# Shaping a minibinder against a stress-response A/B barrel protein

The target was a stress-response A/B barrel domain-containing protein, or possibly one domain of it: MIYIFNEKRTMIETQTADKGQIQHFVMFWLKPQLTKTEIADFANFFESLKPIKYIKTLSYGLAANTPVRPVTDNSFTYSLTITFANIADHNAYQEDKAHLDAVEKFSKNWYRVVVHDTVIS

The starting design was a 63-residue minibinder: MRRRVIFERPAPDDPGYVTQVLEVEEDGRTTYYVGVAPPGAPIPDVPWVEITEDEMMAYLRQV

The predicted pose of the binder on its target:
């Protein structure tokens, strides 16, 4: 029983890690000289990503005006959250022409980005 | 001379560390570097490796 349980657990964990959903989280700091209109127009970057077939879900928004706490960092301008069914879909998104074109068109508007990728439990 | 970290993500081979891209502007010139550092420092004292503009853009494409 113990050997069967350990073998099953190992196989399940390996399959889950290889096929687990991916959360792709990005924070963008836009250049301080952008006007309010230019900041709003940056949403077109995120809208241009929506047709990419590998994306399971996509949401984006401005940093919230929640109370300042030592553990929060709301200094970014926009955040982007994309989920993928698996790592392979994440990797295909990264190489998709629409994604590459969007980065080339809009990267001039930000001065800093931070990326976090998480395997969703 | 102006230096700033323009890109950051968790380092894939170094748990608890981050990969950072540094932009340096001096005398009208811009150069780029990549390094692996603990999180939290604005410009950490780490071994920076100079990269091309095309290599810098490859990091930005990870968004």
């Amino acid at each position: 029983m113990i050997y069967i349980f350990n073998e099953k657990r190992t196989m399940i964990e390996t399959q889950t890690a290889d096929k687990g959903q991916i959360q792709h989280f990005v924070m963008f700091w836009l250049k301080p000289q952008l006007t309010k209109t230019e900041i709003a127009d940056f949403a077109n970057f995120f809208e241009s990503l929506k047709p990419i077939k590998y994306i399971k879900t996509l949401s984006y928004g401005l940093a919230a005006n929640t109370p300042v706490r030592p553990v929060t960092d709301n200094s970014f301008t926009y955040s982007l959250t994309i989920t993928f069914a698996n790592i392979a879909d994440h990797n295909a998104y990264q190489e998709d022409k629409a994604h590459l074109d969007a980065v080339e068109k809009f990267s001039k508007n930000w001065y800093r980005v931070v990326v976090h990728d998480t395997v969703i439990s | 001379m102006r230096r700033r970290v323009i890109f950051e993500r968790p380092a894939p081979d170094d748990p608890g560390y981050v990969t950072q891209v540094l932009e340096v502007e001096e005398d009208g010139r811009t150069t780029y570097y990549v390094g692996v550092a603990p999180p939290g420092a604005p410009i950490p004292d780490v071994p920076w490796v100079e990269i091309t503009e095309d290599e810098m853009m490859a990091y930005l494409r990870q968004v």

The binder's first strand lay along the target strand running from Y111 to D117. The end of its helix and its last residue sat by a neighbouring patch that included target V26, F28, L100 and W110.

Every structure and every verdict on binding here came from computer prediction, not from measurement. Each candidate was built from the best design so far, the parent, and compared with it.

## The paired strand and the fold behind it

We began with F7Y and E8Y in the binder's first strand. F7 had rested on target V113 and V115, while E8 made a salt bridge to R112 and backbone hydrogen bonds to those same valines. The candidate came out far behind in the prediction, with no reliable placement on the target. Losing the charge pair or bringing a hydroxyl near the valines could have been responsible.

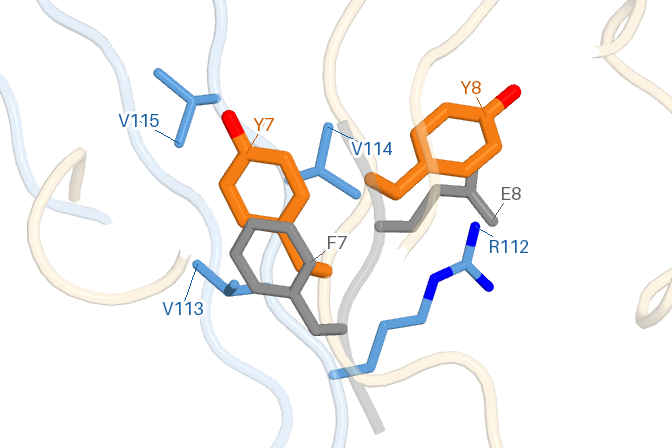
Binder swaps F7Y and E8Y beside target R112 to V115, with old side chains gray, new ones orange and target residues blue. These views use one predicted model apiece and draw its polar contacts as dashes; the text counts only contacts that most of the models share.

Next came T19I and G35A, in the binder's second and third strands, where neither residue had steady contact with the target. This candidate outperformed in silico and became the parent. The new residues also stayed clear of the target, so contacts did not explain the gain. Isoleucine suits strands and alanine is less flexible than glycine, so the fold may have been steadier.

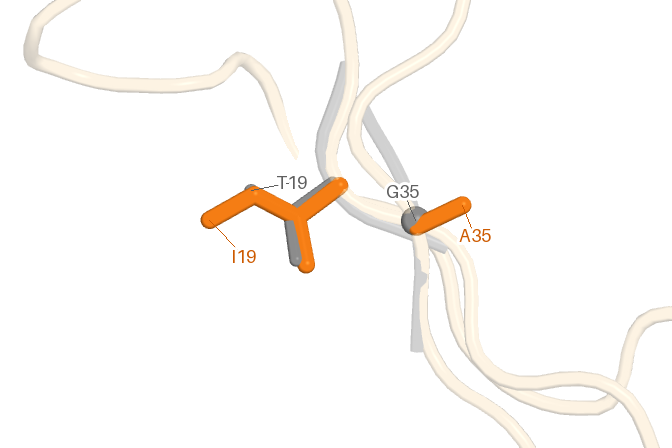
Binder swaps T19I and G35A, with no target residue close enough to draw.

## The helix end and its neighbours on the strand

R61A and V63I altered the binder's tail. R61 had leaned on target L100. V63 had nestled among V26, F28, W110 and V113, its backbone hydrogen-bonded to H24 and Y93. By the model, the candidate was much less likely to bind, and its position was uncertain. Isoleucine may have crowded a valine-sized pocket, or alanine may have been too short to reach L100.

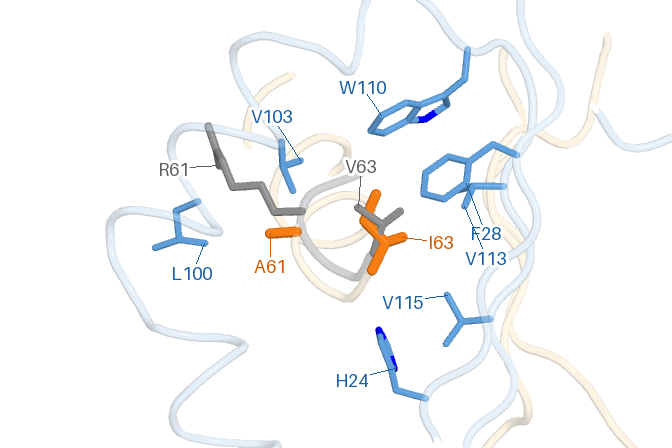
Binder swaps R61A and V63I near target H24, F28, L100, W110 and V113.

The following candidate paired I6V with P10H. Binder I6 had touched target Y111 and shared backbone hydrogen bonding with V113, and P10 had lain against H116. It underperformed badly in silico. V6 kept the backbone bonding but lost Y111, and H10 only grazed V115. Binder L60 and R61 gained contacts, but V5 and E8 lost their bonds to R112, and F7 left V115. The strand seemed to have loosened.

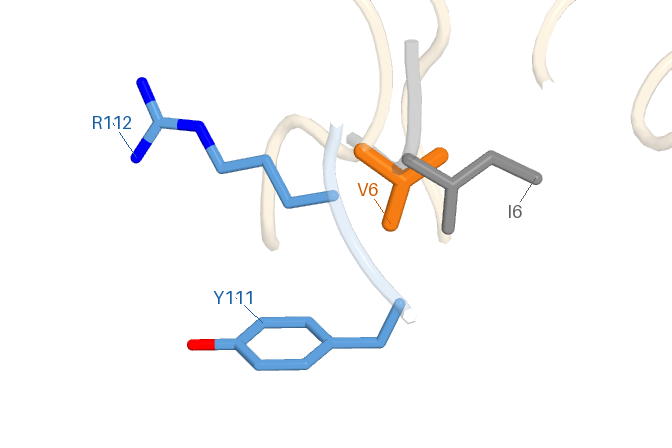
Binder swap I6V beside target Y111 and R112.

I6V was then combined with L60R, replacing the isoleucine on Y111 and a helix leucine that brushed target V103, S107, W110 and V113. The prediction put this far behind the parent. The binder shifted: R60 hydrogen-bonded to the W110 backbone and R61 reached V103, but V5 and Q62 lost their hydrogen bonds. V6 again missed Y111, suggesting that valine was too short, though a charge in a greasy patch may also have hurt.

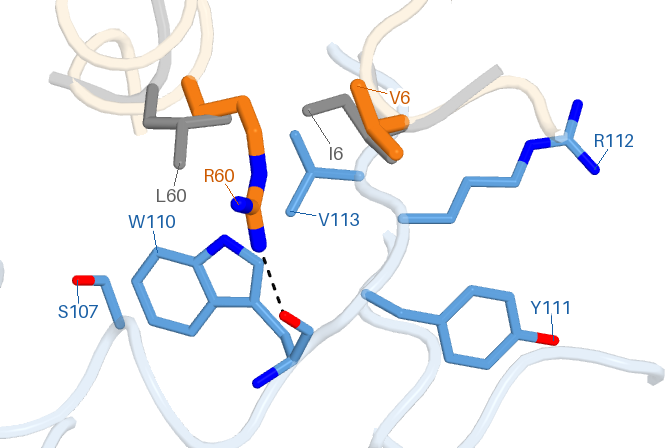
Binder swaps I6V and L60R near target S107 and W110 to V113.

I6L and F7M exchanged the binder side chains on target Y111 and on V113 and V115 for other hydrophobic ones. The model rated binding much less likely and could not settle on an arrangement. Greasiness alone was apparently not enough, and shape probably mattered.

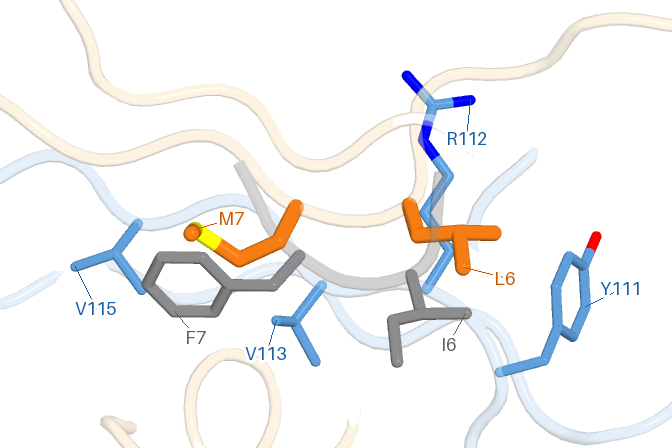
Binder swaps I6L and F7M beside target Y111, R112, V113 and V115.

## The outer surface and the middle of the strand

D54E lengthened an acidic side chain on the binder's helix that had no lasting target contact. The candidate finished about level in the prediction and was not kept. E54 likewise stayed off the interface, with the same charge.

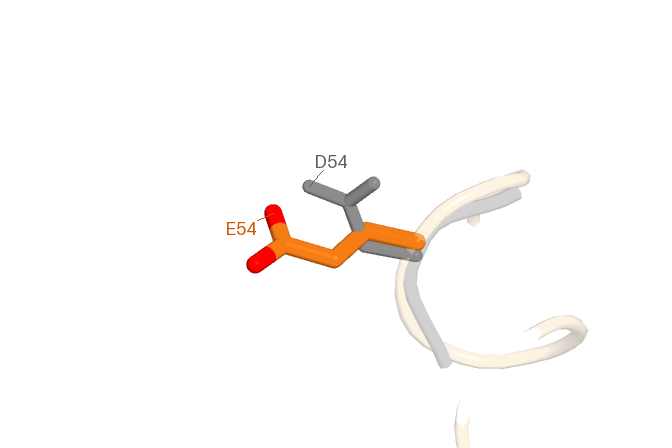
Binder swap D54E, with no target residue within drawing range.

Back on the strand, F7W and E8N replaced the ring on target V113 and V115 and the acid paired with R112. In silico, this underperformed by a wide margin, yielding no trustworthy complex. Tryptophan may have been too bulky, and asparagine could not form the salt bridge.

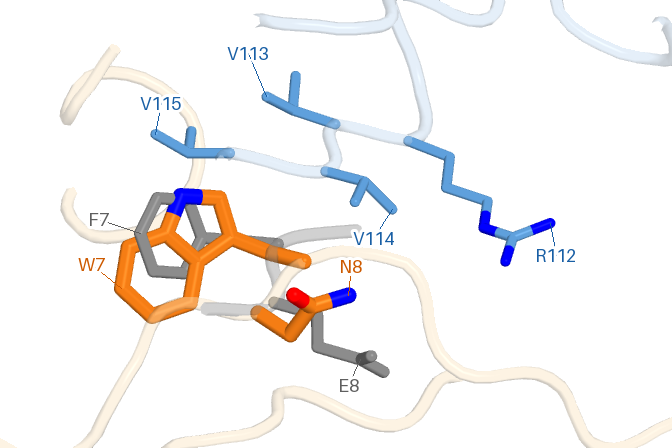
Binder swaps F7W and E8N beside target R112 to V115.

P44E and P47D put acids in place of two binder loop prolines, neither in steady contact with the target. The candidate was more likely to bind, by the model, and both swaps were carried forward. The acids made no steady contacts themselves, but binder L60 now settled against target W110. A change in the loop may have reseated the helix.

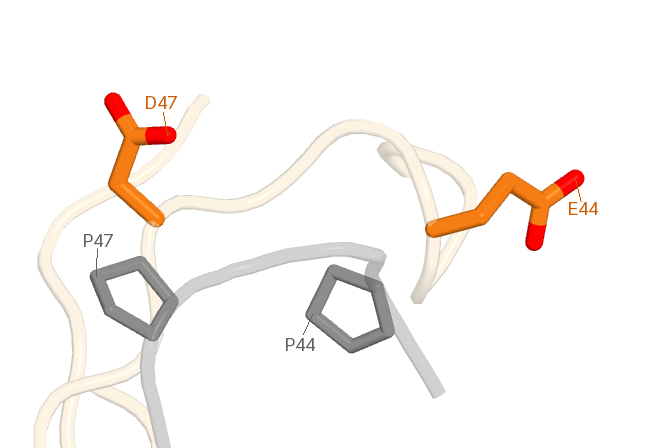
Binder swaps P44E and P47D, with no target residue near enough to show.

Then came F7Q, at the ring covering target V113 and V115, with I19V, away from the interface. This pair fell far behind in the prediction, and no dependable binding arrangement emerged. Polar glutamine against the valines was the likelier culprit, although the swaps were not separated.

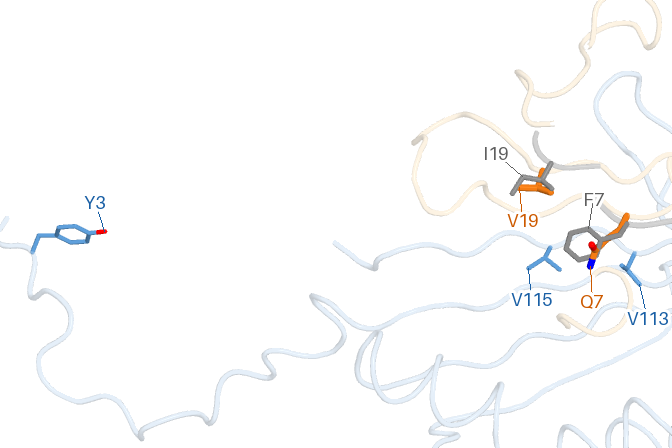
Binder swaps F7Q and I19V, with target Y3, V113 and V115.

D54E was tried on the newer parent, where binder D54 still made no steady target contact. Once more the model found binding about as likely, and the parent stayed. The glutamate found no partner, so either acid seemed acceptable.

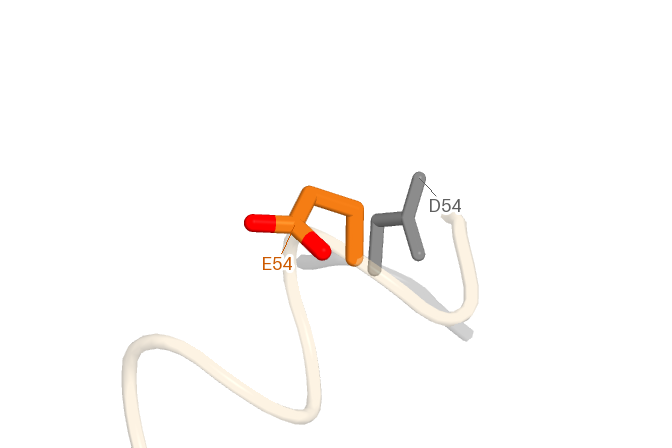
Binder swap D54E, with no target residue nearby to draw.

## Around target R112

V5T and E8Q changed binder residues that held R112, V5 through a backbone hydrogen bond and E8 through its salt bridge. The candidate underperformed heavily in silico. T5 kept its bond and also rested against R112. Q8 kept the backbone pairing but offered R112 only a neutral hydrogen bond, and binder L60 lost W110. Glutamine has nearly glutamate's shape, so the missing charge was a plausible cause.

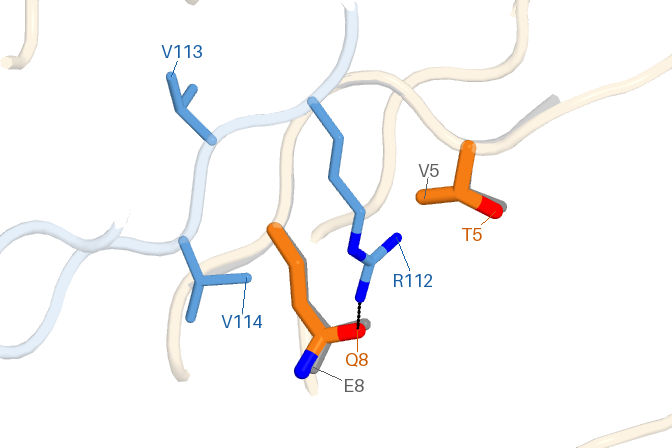
Binder swaps V5T and E8Q beside target R112, V113 and V114.

E8F, on its own, replaced that salt-bridging glutamate with an aromatic ring. Binding became much less likely, by the model. F8 kept the backbone bonds and lay on target V114, but the salt bridge was gone, as were binder F7's contact with V115, L60's with W110 and R61's with L100. This single swap gave the clearest sign that the glutamate helped seat the whole interface.

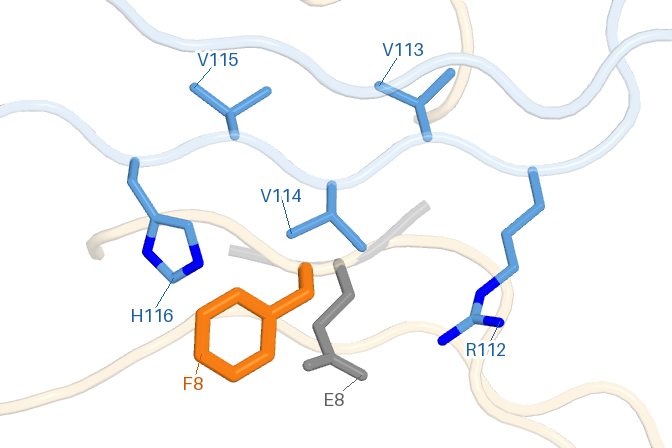
Binder swap E8F beside target R112 to H116.

F7M and E8K made the side chain on target V113 and V115 flexible and reversed the charge facing R112. The candidate came out behind in the prediction. The binder moved, with M7 touching only V113 and K8 lying on V114, its backbone still paired. Binder R9 lost its salt bridge to D117, I6 left Y111 and R61 left L100. New contacts from P10 and L60 may have partly compensated, though why charge reversal cost less than E8F remained unclear.

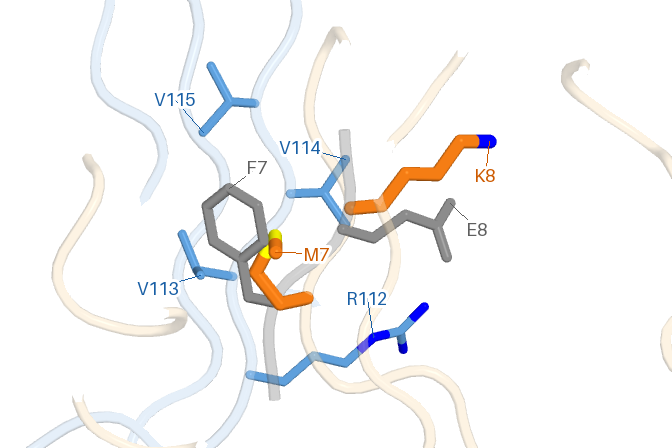
Binder swaps F7M and E8K beside target R112 to V115.

## The helix against the hydrophobic patch

V24A trimmed a residue in the binder's second strand with no steady target contact, and Q62P replaced a helix residue whose backbone hydrogen-bonded to target Q94. The prediction left this candidate far behind, without a credible docked position. Proline lacks an amide hydrogen and may have distorted the helix just before V63, while alanine could have weakened the fold.

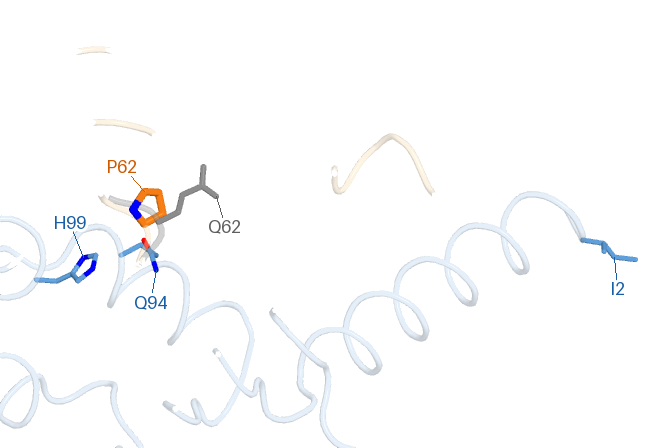
Binder swap Q62P near target I2, Q94 and H99.

L60Y put an aromatic ring where the binder's leucine rested on target W110. It outperformed the parent in silico and was kept. Y60 touched both W110 and V113, so the larger, flat side chain probably filled that patch more fully.

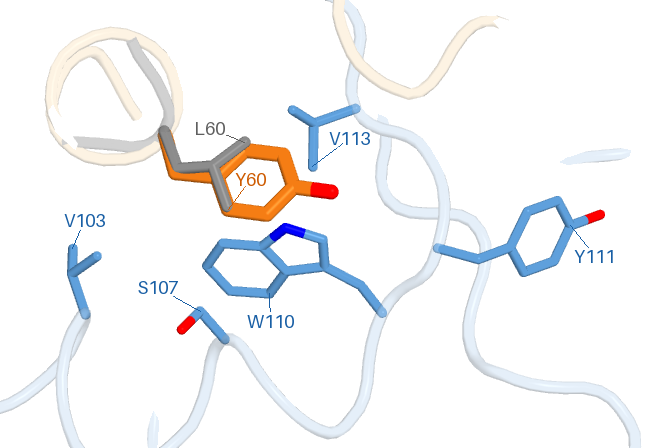
Binder swap L60Y among target V103, S107, W110, Y111 and V113.

## The whole interface

The best design overall carried T19I, G35A, P44E, P47D and L60Y, and was far more likely to bind than the start, by the model: MRRRVIFERPAPDDPGYVIQVLEVEEDGRTTYYVAVAPPGAPIEDVDWVEITEDEMMAYYRQV

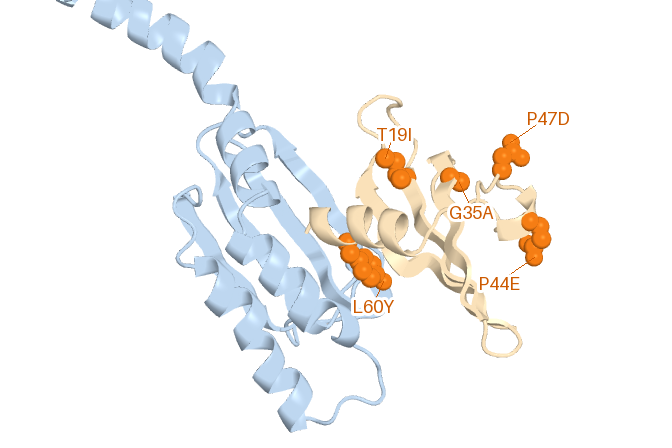
The final complex, with the target pale blue, the binder pale orange and side chains that differ from the start as orange spheres.

So what did this target want? The predictions favored a binder strand paired backbone to backbone with target V113 and V115. Along it, they favored isoleucine at binder position 6 against Y111, phenylalanine at 7 over the valines, and glutamate at 8 opposite R112, with R9 reaching D117 and P10 on H116. At the helix end, they favored tyrosine at 60 against W110 and V113, while retaining R61 on L100, an undistorted backbone at 62 and a compact V63 in the hydrophobic pocket.

The predictions argued against giving up the acid at 8. With less certainty, since these swaps came in pairs, they disfavored replacing I6, F7 or P10, putting arginine at 60 or proline at 62, and disturbing R61 and V63. Predicted gains also came from outside the interface, so the supporting strands and loop deserved attention too.